Student: The target is the tRNA threonylcarbamoyladenosine biosynthesis protein TsaE, from Hyphomonadaceae.

Target sequence: MISEPLTDLSTTRLFAQRLARLVQPGDFIALRGGLGAGKTTFARFLISALMGEETVVPSPTYTIVQTYNAGDLEIFHFDLYRIETPDELEELGWDDTYNGLSLVEWPQHADDRLPRNRLDIEFSTSTESRTATLVGHGEYWQSRINEL

Starting minibinder: MRSFRRRLGYLFRFAVPSFNARLFDRILDEFEEQLDDAEARRFGSLISVEIARRMSESGGDLDLSEEEIYEELVRIFRRVKRR

Here is the predicted structure of the unmutated complex.
């Protein structure tokens, strides 16, 4: 478990850029935290870092999933806020994300469909500080989290 | 290729009251025959981003007729093939 201070947008962007250097096809990142905690902002920075330029990253609130292509790496950006049952994930191509990078907001709505090997990032909105708490799940991420 | 069609079909079914799945599949069959794997991924990505942009601007509505959907798919297909 690692805690990253996110004092401003610049700090958040640098954190996203560091993570972008480590991600690989098949990686799954669960973005936890309440409304306005910084999940979508972080996802935008991470996607932009991987695409190699400023990319327009609209909110996936209404579409639930959007995709991007950074060379051969397919990126899936999910917002599961409006998902009512986990069975809906099959219609959204959840099982097809295995070979790409998945960034998932509101991952608790996936219930038991979260992969065992994943990175969880919890965004805090405390009045005194904003932080990202990282928890690696599975042997792969528990080892890699220390390289950030 | 199949995964982006399934995702788009699901999205259109919920966002467009007059959505015609058979027409959608016919159009995509035609385009898929002309796309390699990288082009198909780019096509699916550009469509998903365009729909997200429109729904965000409208507050959740995708008020497009079947003809307007077809025109958007053709526009994005041509954009993919220009490169």
């Amino acid at each position: 478990m690692i805690s990253e201070p996110l004092t401003d947008l610049s700090t958040t962007r640098l954190f996203a850029q560091r993570l972008a250097r480590l991600v690989q096809p098949g990686d799954f990142i669960a973005l936890r935290g309440g409304l306005g905690a910084g999940k979508t902002t972080f996802a935008r920075f991470l996607i932009s870092a991987l695409m190699g330029e400023e990319t327009v990253v609209p909110s996936p609130t209404y579409t639930i999933v959007q995709t991007y292509n950074a060379g051969d790496l397919e990126i899936f950006h999910f917002d599961l806020y409006r998902i009512e049952t986990p069975d809906e994930l099959e219609e959204l191509g959840w099982d097809d994300t295995y070979n790409g990078l998945s960034l998932v907001e509101w991952p608790q709505h996936a219930d038991d469909r979260l992969p065992r090997n994943r990175l969880d990032i919890e965004f805090s909105t405390s009045t005194e500080s904003r932080t990202a708490t990282l928890v690696g799940h599975g042997e792969y991420w528990q080892s890699r989290i220390n390289e950030l | 290729m199949r995964s982006f069609r399934r995702r788009l079909g699901y999205l259109f079914r919920f966002a467009v009251p007059s959505f015609n799945a058979r027409l959608f599949d016919r159009i995509l069959d035609e385009f898929e025959e002309q796309l390699d794997d990288a082009e198909a991924r780019r096509f699916g990505s550009l469509i998903s981003v365009e729909i997200a942009r429109r729904m965000s601007e409208s507050g959740g509505d995708l008020d497009l007729s079947e003809e307007e959907i077809y025109e958007e798919l053709v526009r994005i297909f041509r954009r993919v093939k220009r490169r």

Tutor: All structures and binding outcomes here are computational estimates, and none has been measured.

Student: If we make p.Arg7Asn, p.Arg42Lys and p.Ser48Ile in the binder, do we lose affinity?

Tutor: Yes, predicted affinity falls. Originally, Arg7 in helix 1 lies against target Val65 and Leu92. In helix 3, Arg42 grazes target Asn69 and Ser48 hydrogen-bonds to the target's Thr67 backbone, which isoleucine's side chain cannot do. The variant has no reliable pose, so the cause is uncertain. The starting design remains the template, our best so far.

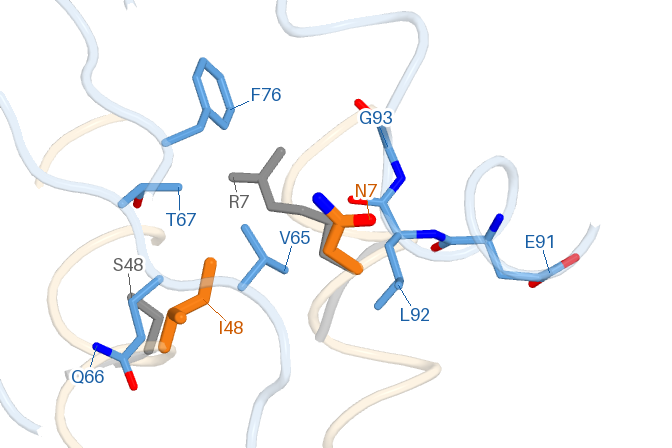
p.Arg7Asn and p.Ser48Ile laid onto the template's pose near target Val65, Thr67 and Leu92, with old side chains gray, new ones orange and target residues blue. Throughout, dashed lines are the polar contacts of just the one model drawn; some don't hold up in repeat predictions, and the text doesn't count them.

Student: Is p.Leu11Ile predicted to strengthen or weaken binding?

Tutor: Strengthen it, giving a new template. Both side chains rest against target Thr63 from helix 1. Isoleucine's branching may fit better, but the contacts don't show why.

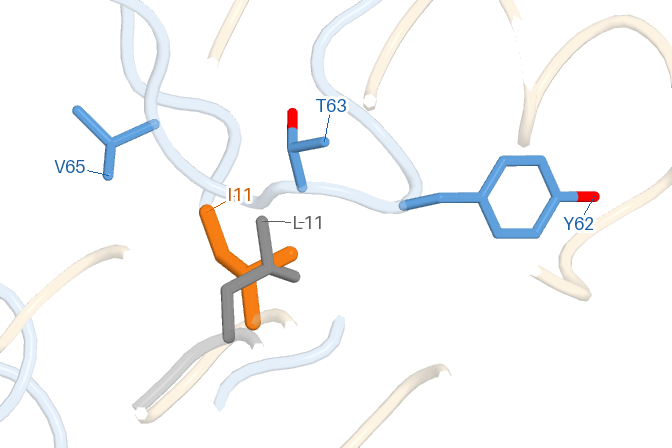
p.Leu11Ile beside target Tyr62, Thr63 and Val65.

Student: How's binding affected by p.Ile11Gln?

Tutor: Negatively, in the prediction, so Ile11 stays. Glutamine trades packing against target Thr63 for hydrogen bonds to the Thr63 and Val65 backbone. Here those may not repay the cost of burying a polar group.

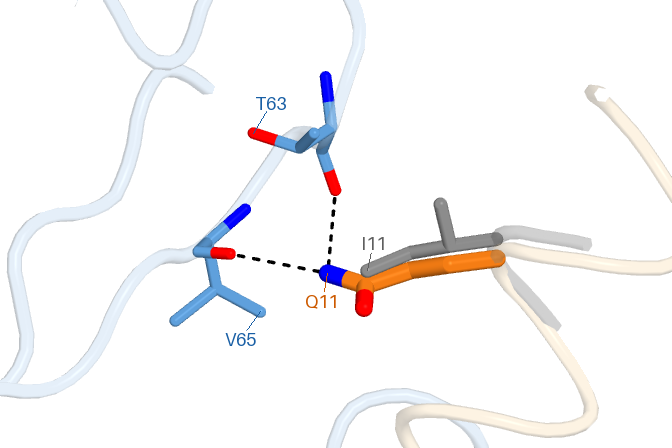
p.Ile11Gln beside target Thr63 and Val65.

Student: Would p.Arg41Phe, p.Val49Met and p.Ile51Gln hurt how the binder sticks?

Tutor: Yes, they're predicted to hurt badly. In the template's helix 3, Arg41 meets target Asn69 and Glu74, Val49 meets Pro58 and Tyr68, and Ile51 meets Thr63. Losing a charge near glutamate or disturbing nonpolar packing could matter, but no dependable pose emerges.

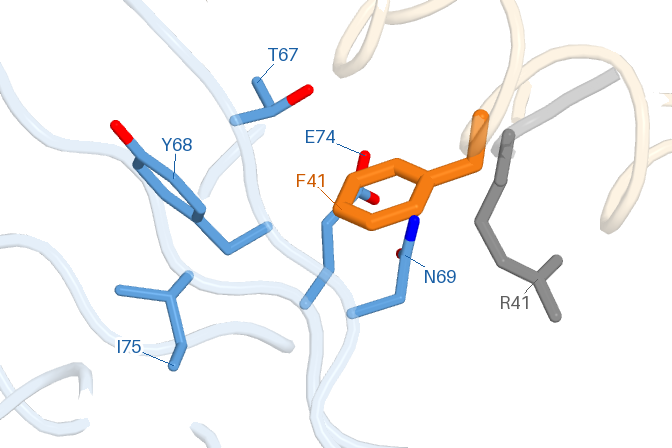
p.Arg41Phe laid onto the template's pose near target Asn69 and Glu74.

Student: Do we lose affinity with p.Ile11Asp, p.Phe14Met and p.Gly59Ala?

Tutor: Yes, predicted affinity falls sharply, with no convincing pose. In the template, Ile11 touches target Thr63, Phe14 touches target Arg82, and the backbone of loop residue Gly59 hydrogen-bonds to target Tyr62. Burying aspartate's charge is one plausible cost.

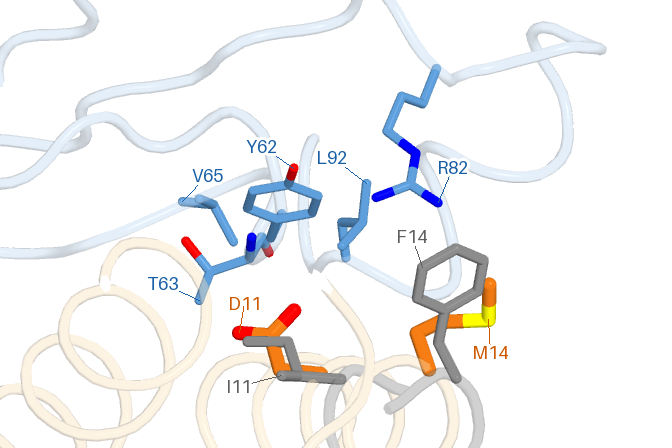
p.Ile11Asp and p.Phe14Met laid onto the template's pose near target Thr63 and Arg82.

Student: Should p.Arg6Met, p.Arg7Ser and p.Tyr10Ser strengthen or weaken binding?

Tutor: They're predicted to weaken it greatly, leaving the pose uncertain. These helix 1 residues cover target Ile64, Val65, Glu91 and Leu92, and Tyr10 hydrogen-bonds to target Glu88. Serines are probably too short to cover that surface, and the binder also loses positive charge near the glutamates.

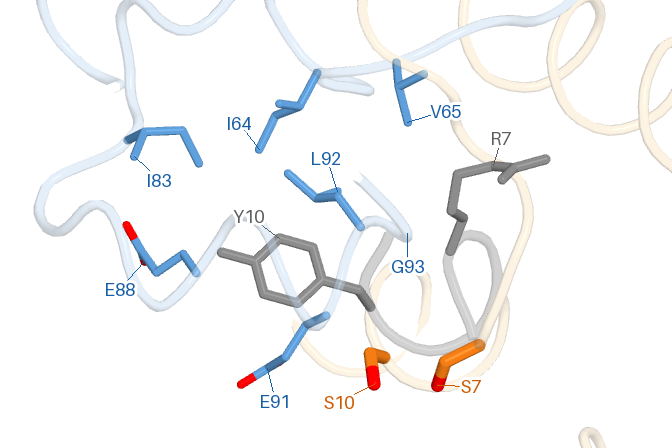
p.Tyr10Ser and p.Arg7Ser laid onto the template's pose near target Val65, Glu88, Glu91 and Leu92.

Student: How's binding affected by p.Phe14Leu, p.Ile51Leu and p.Ser56Glu?

Tutor: Positively, by prediction, and all join the template. Ser56 in helix 3 only skims target Tyr62, whereas Glu56 forms a salt bridge with target Arg44. Position 14 leaves target Arg82 to brush Ile64, and position 51 loosens against target Thr63. The charge pair may help, but it isn't tested alone.

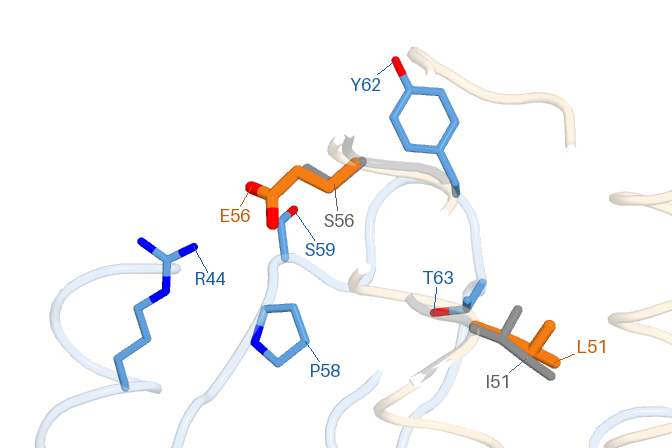
p.Ser56Glu and p.Ile51Leu near target Arg44, Tyr62 and Thr63.

Student: Would p.Arg7Leu, p.Leu51Lys and p.Glu56Asp hurt?

Tutor: Yes, severely, the prediction says, and it gives no trustworthy pose. Arg7's contact with target Leu92 is altered, lysine brings charge near target Thr63, and the shorter aspartate may not reach target Arg44. Any could contribute.

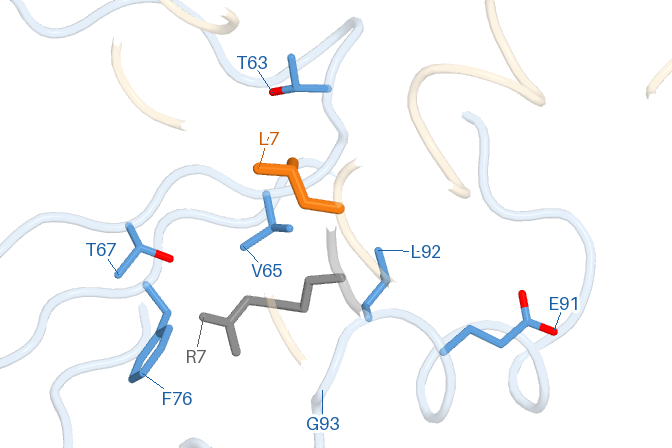
p.Arg7Leu near target Val65, Glu91 and Leu92.

Student: If we make p.Tyr10Met, p.Arg41Met and p.Val49Ile, do we lose affinity?

Tutor: Yes, a large loss is predicted, again without a settled pose. Methionine lacks the hydroxyl Tyr10 offers target Glu88, and isoleucine may crowd target Pro58 and Tyr68. Arg41 bonds to target Asn69 through its backbone, so its role is harder to judge.

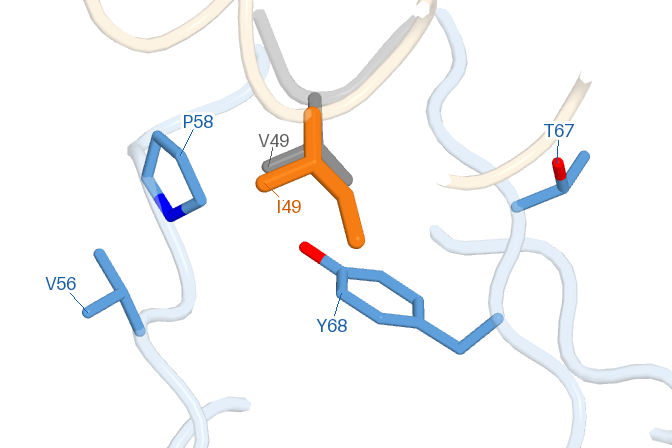
p.Val49Ile near target Pro58 and Tyr68.

Student: Are p.Ile11Gln, p.Arg53Leu and p.Met55Leu predicted to strengthen or weaken binding?

Tutor: Strengthen it, and this step sets the template. Gln11 hydrogen-bonds to the target's Thr63 and Val65 backbone while keeping the packing against Thr63. In helix 3, Leu53 extends arginine's contact with target Pro58 to Val56, a nonpolar patch suited to leucine, and Leu55 stays against target Tyr62. Binder Arg41 and Ser48 lose hydrogen bonds. Since glutamine alone fared worse earlier, either its surroundings matter or the leucines outweigh it.

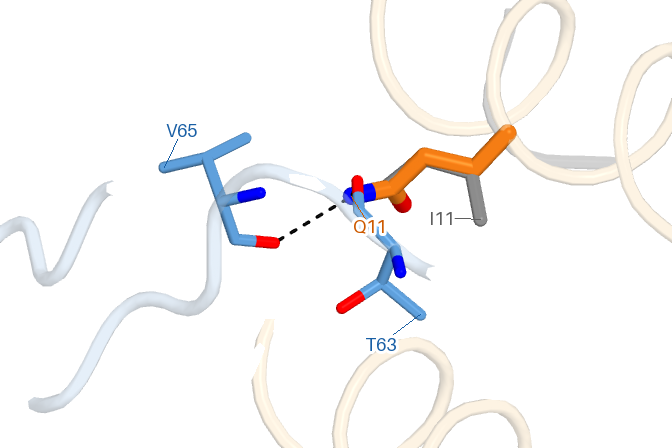
p.Ile11Gln beside target Thr63 and Val65.

Student: How's binding affected by p.Ser3Arg?

Tutor: It isn't, really, in the prediction, so Ser3 stays. Early in helix 1, serine hydrogen-bonds to target Asp96. Arginine leans on Asp96 and pairs with target Glu74, apparently an even trade.

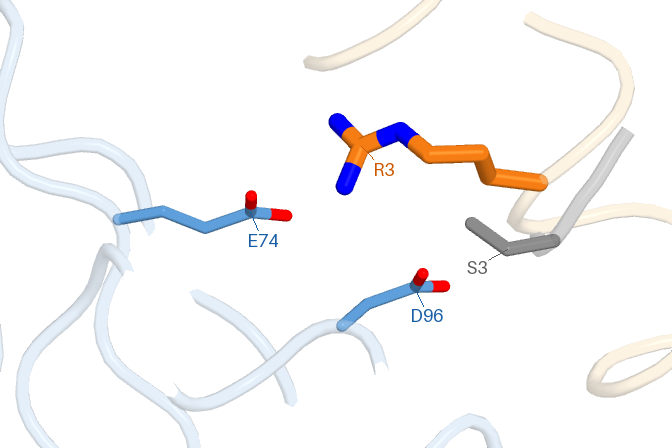
p.Ser3Arg beside target Glu74 and Asp96.

Student: Would p.Tyr10Arg, p.Ser48Ala and p.Leu55Ile hurt?

Tutor: Yes, they're predicted to hurt a lot. Arg10 keeps tyrosine's packing and forms salt bridges with target Glu88 and Glu91, while positions 48 and 55 keep their contacts. However, binder Arg6 stops packing against Glu91, and Gly59 loses its bond to target Tyr62. Added salt bridges don't guarantee a gain.

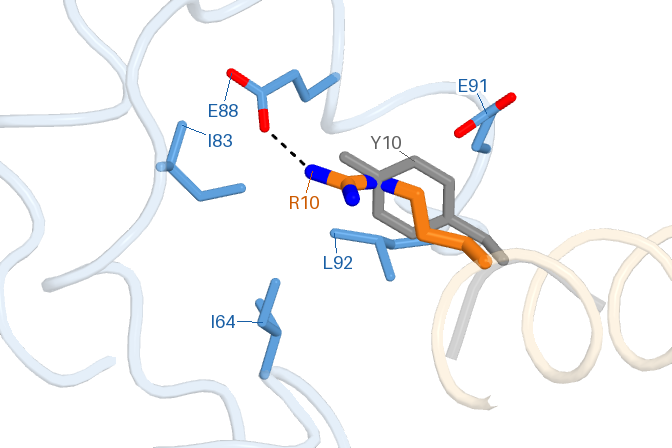
p.Tyr10Arg beside target Glu88, Glu91 and Leu92.

Student: Do we lose affinity with p.Gly59Phe?

Tutor: Yes, predicted affinity falls. The loop's backbone bond to target Tyr62 gives way to a glancing contact. Binder Val49 also leaves target Tyr68, though Ser48 gains hydrogen bonds to target Val65 and Gln66. Glycine's flexibility may suit this loop.

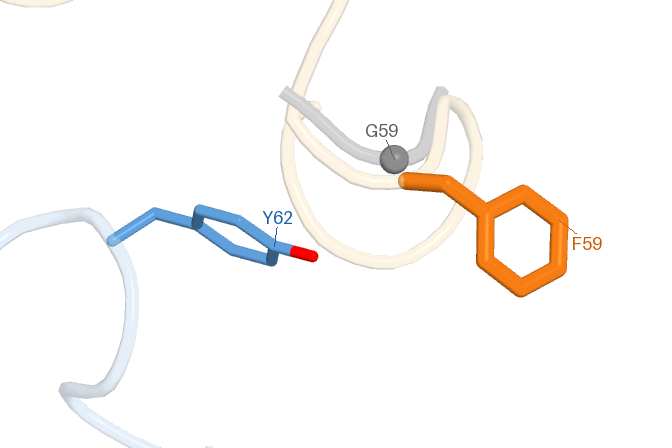
p.Gly59Phe beside target Tyr62.

Student: Should p.Ser3Arg, p.Leu23Ala and p.Arg54Leu strengthen or weaken binding?

Tutor: Neither; predicted binding stays about the same, and the template stands. Arg3 replaces the hydrogen bond to target Asp96 with a salt bridge, while Tyr10 loses packing against target Glu88. Positions 23 and 54, in helices 2 and 3, make no lasting target contact before or after.

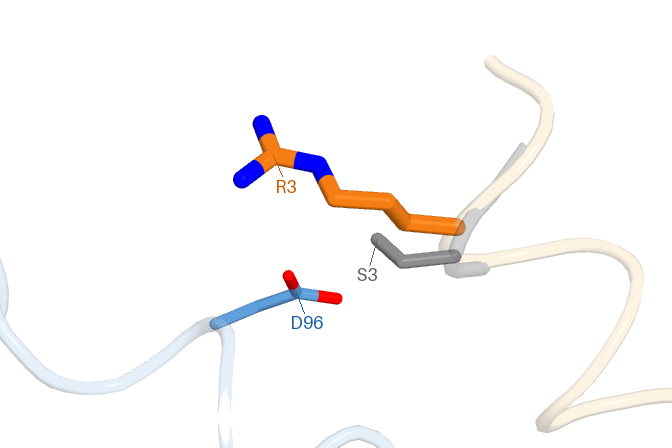
p.Ser3Arg beside target Asp96.

Student: How's binding affected by p.Arg41Gln, p.Leu53Thr and p.Leu55Tyr?

Tutor: Very negatively, as modelled. Gln41 turns faint contacts with target Asn69 and Glu74 into hydrogen bonds, and Tyr55 still meets target Tyr62. But the smaller, polar Thr53 hardly reaches target Val56 and Pro58, and binder Ser45 and Gly59 lose their bonds to target Thr67 and Tyr62. Those losses may outweigh the gains.

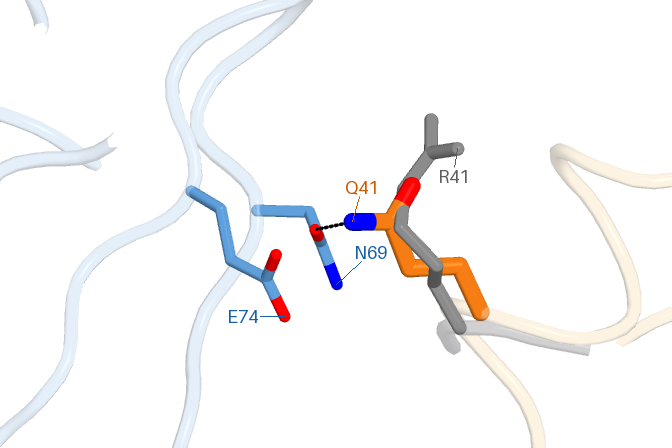
p.Arg41Gln beside target Asn69 and Glu74.

Student: Would p.Ile47Val, p.Val49Ala and p.Lys81Arg hurt?

Tutor: No, they're predicted to help, and become the template. Ala49 keeps target Pro58 but gives up Tyr68, and Ser48's backbone gains a hydrogen bond to target Gln66. A smaller side chain may let helix 3 settle closer. Positions 47 and 81, in helices 3 and 4, stay off the target, though they could act indirectly.

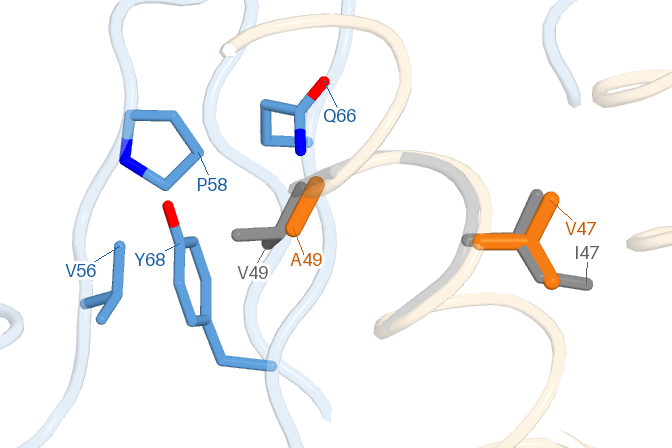
p.Val49Ala and p.Ile47Val with target Pro58, Gln66 and Tyr68.

Student: If we make p.Arg6Asn, p.Leu14Phe and p.Gly59Trp, do we lose affinity?

Tutor: Yes, predicted affinity falls steeply. Asn6 cannot keep arginine's salt bridge with target Glu91, and Phe14 gives up packing against target Ile64 to graze Tyr62. Those losses are plausible causes, since Trp59 retains the backbone bond to Tyr62 and Glu56 regains its salt bridge with target Arg44.

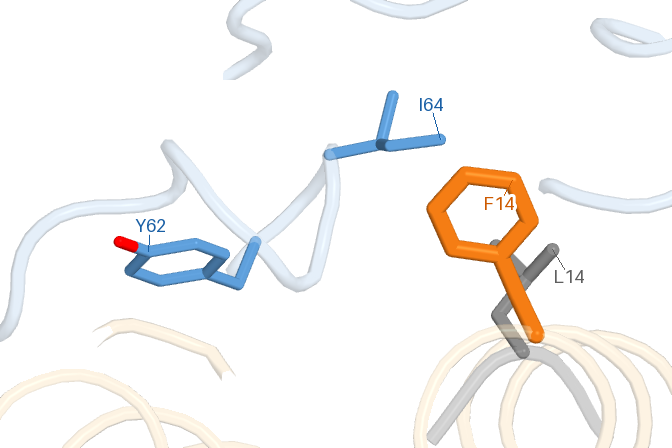
p.Leu14Phe beside target Tyr62 and Ile64.

Student: Are p.Tyr10His, p.Glu56Phe and p.Gly60Tyr predicted to strengthen or weaken binding?

Tutor: Weaken it. His10 preserves tyrosine's contacts, Phe56 loses glutamate's faint touch on the target, and Tyr60 in the loop settles more firmly against target Tyr62. Meanwhile binder Arg6 and Arg13 lose their salt bridges to target Glu91, and Ala49 leaves target Pro58, which may explain the decline.

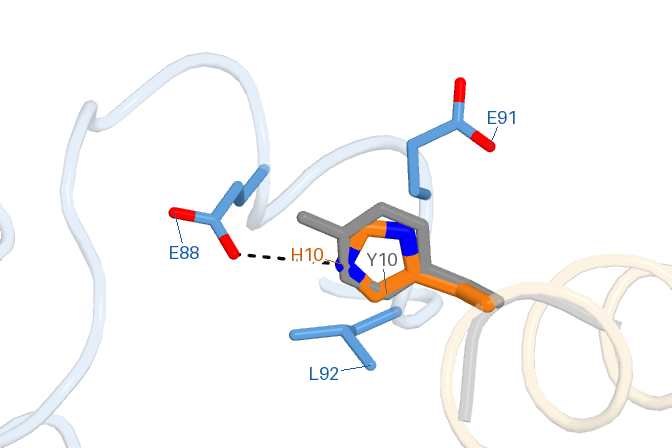
p.Tyr10His beside target Glu88, Glu91 and Leu92.

Student: Which design is best overall?

Tutor: The template completed by p.Ile47Val, p.Val49Ala and p.Lys81Arg. It has a confidently modelled interface and far better predicted binding than the start.

Final sequence: MRSFRRRLGYQFRLAVPSFNARLFDRILDEFEEQLDDAEARRFGSLVSAELALRLEESGGDLDLSEEEIYEELVRIFRRVRRR

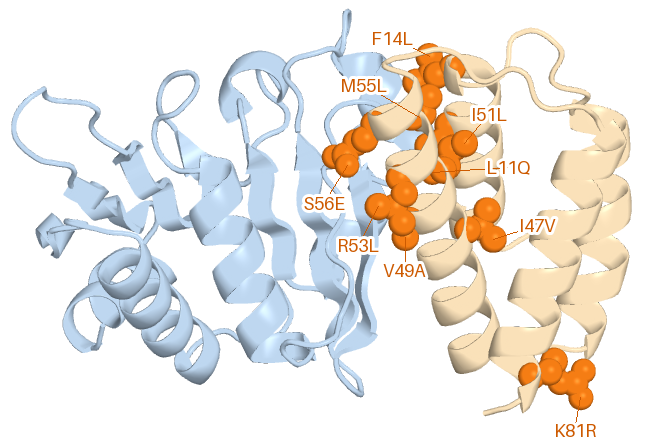
The final complex, with the target pale blue, the binder pale orange and side chains that differ from the start as orange spheres.

Student: What does this target want from a binder?

Tutor: In helix 1, the predictions favor Arg6 and Arg13 pairing with target Glu91, Arg7 lying across Val65 and Leu92, and Tyr10 covering Leu92 while hydrogen-bonding to Glu88. Leu14 meets target Ile64. Gln11 satisfies the target's Thr63 and Val65 backbone, though it is favored only alongside other substitutions.

In helix 3, they favor small polar Ser45 and Ser48 along target Gln66 and Thr67, small Ala49 and Ala52 against Pro58, and leucines at 51, 53 and 55 against Thr63, Val56 and Tyr62, respectively. Gly59 bonds to Tyr62 from the loop.

They disfavor phenylalanine at 59 and, less certainly because these come in groups, replacing Arg6, Arg7 or Tyr10, putting charge at 11 or 51, or enlarging 49.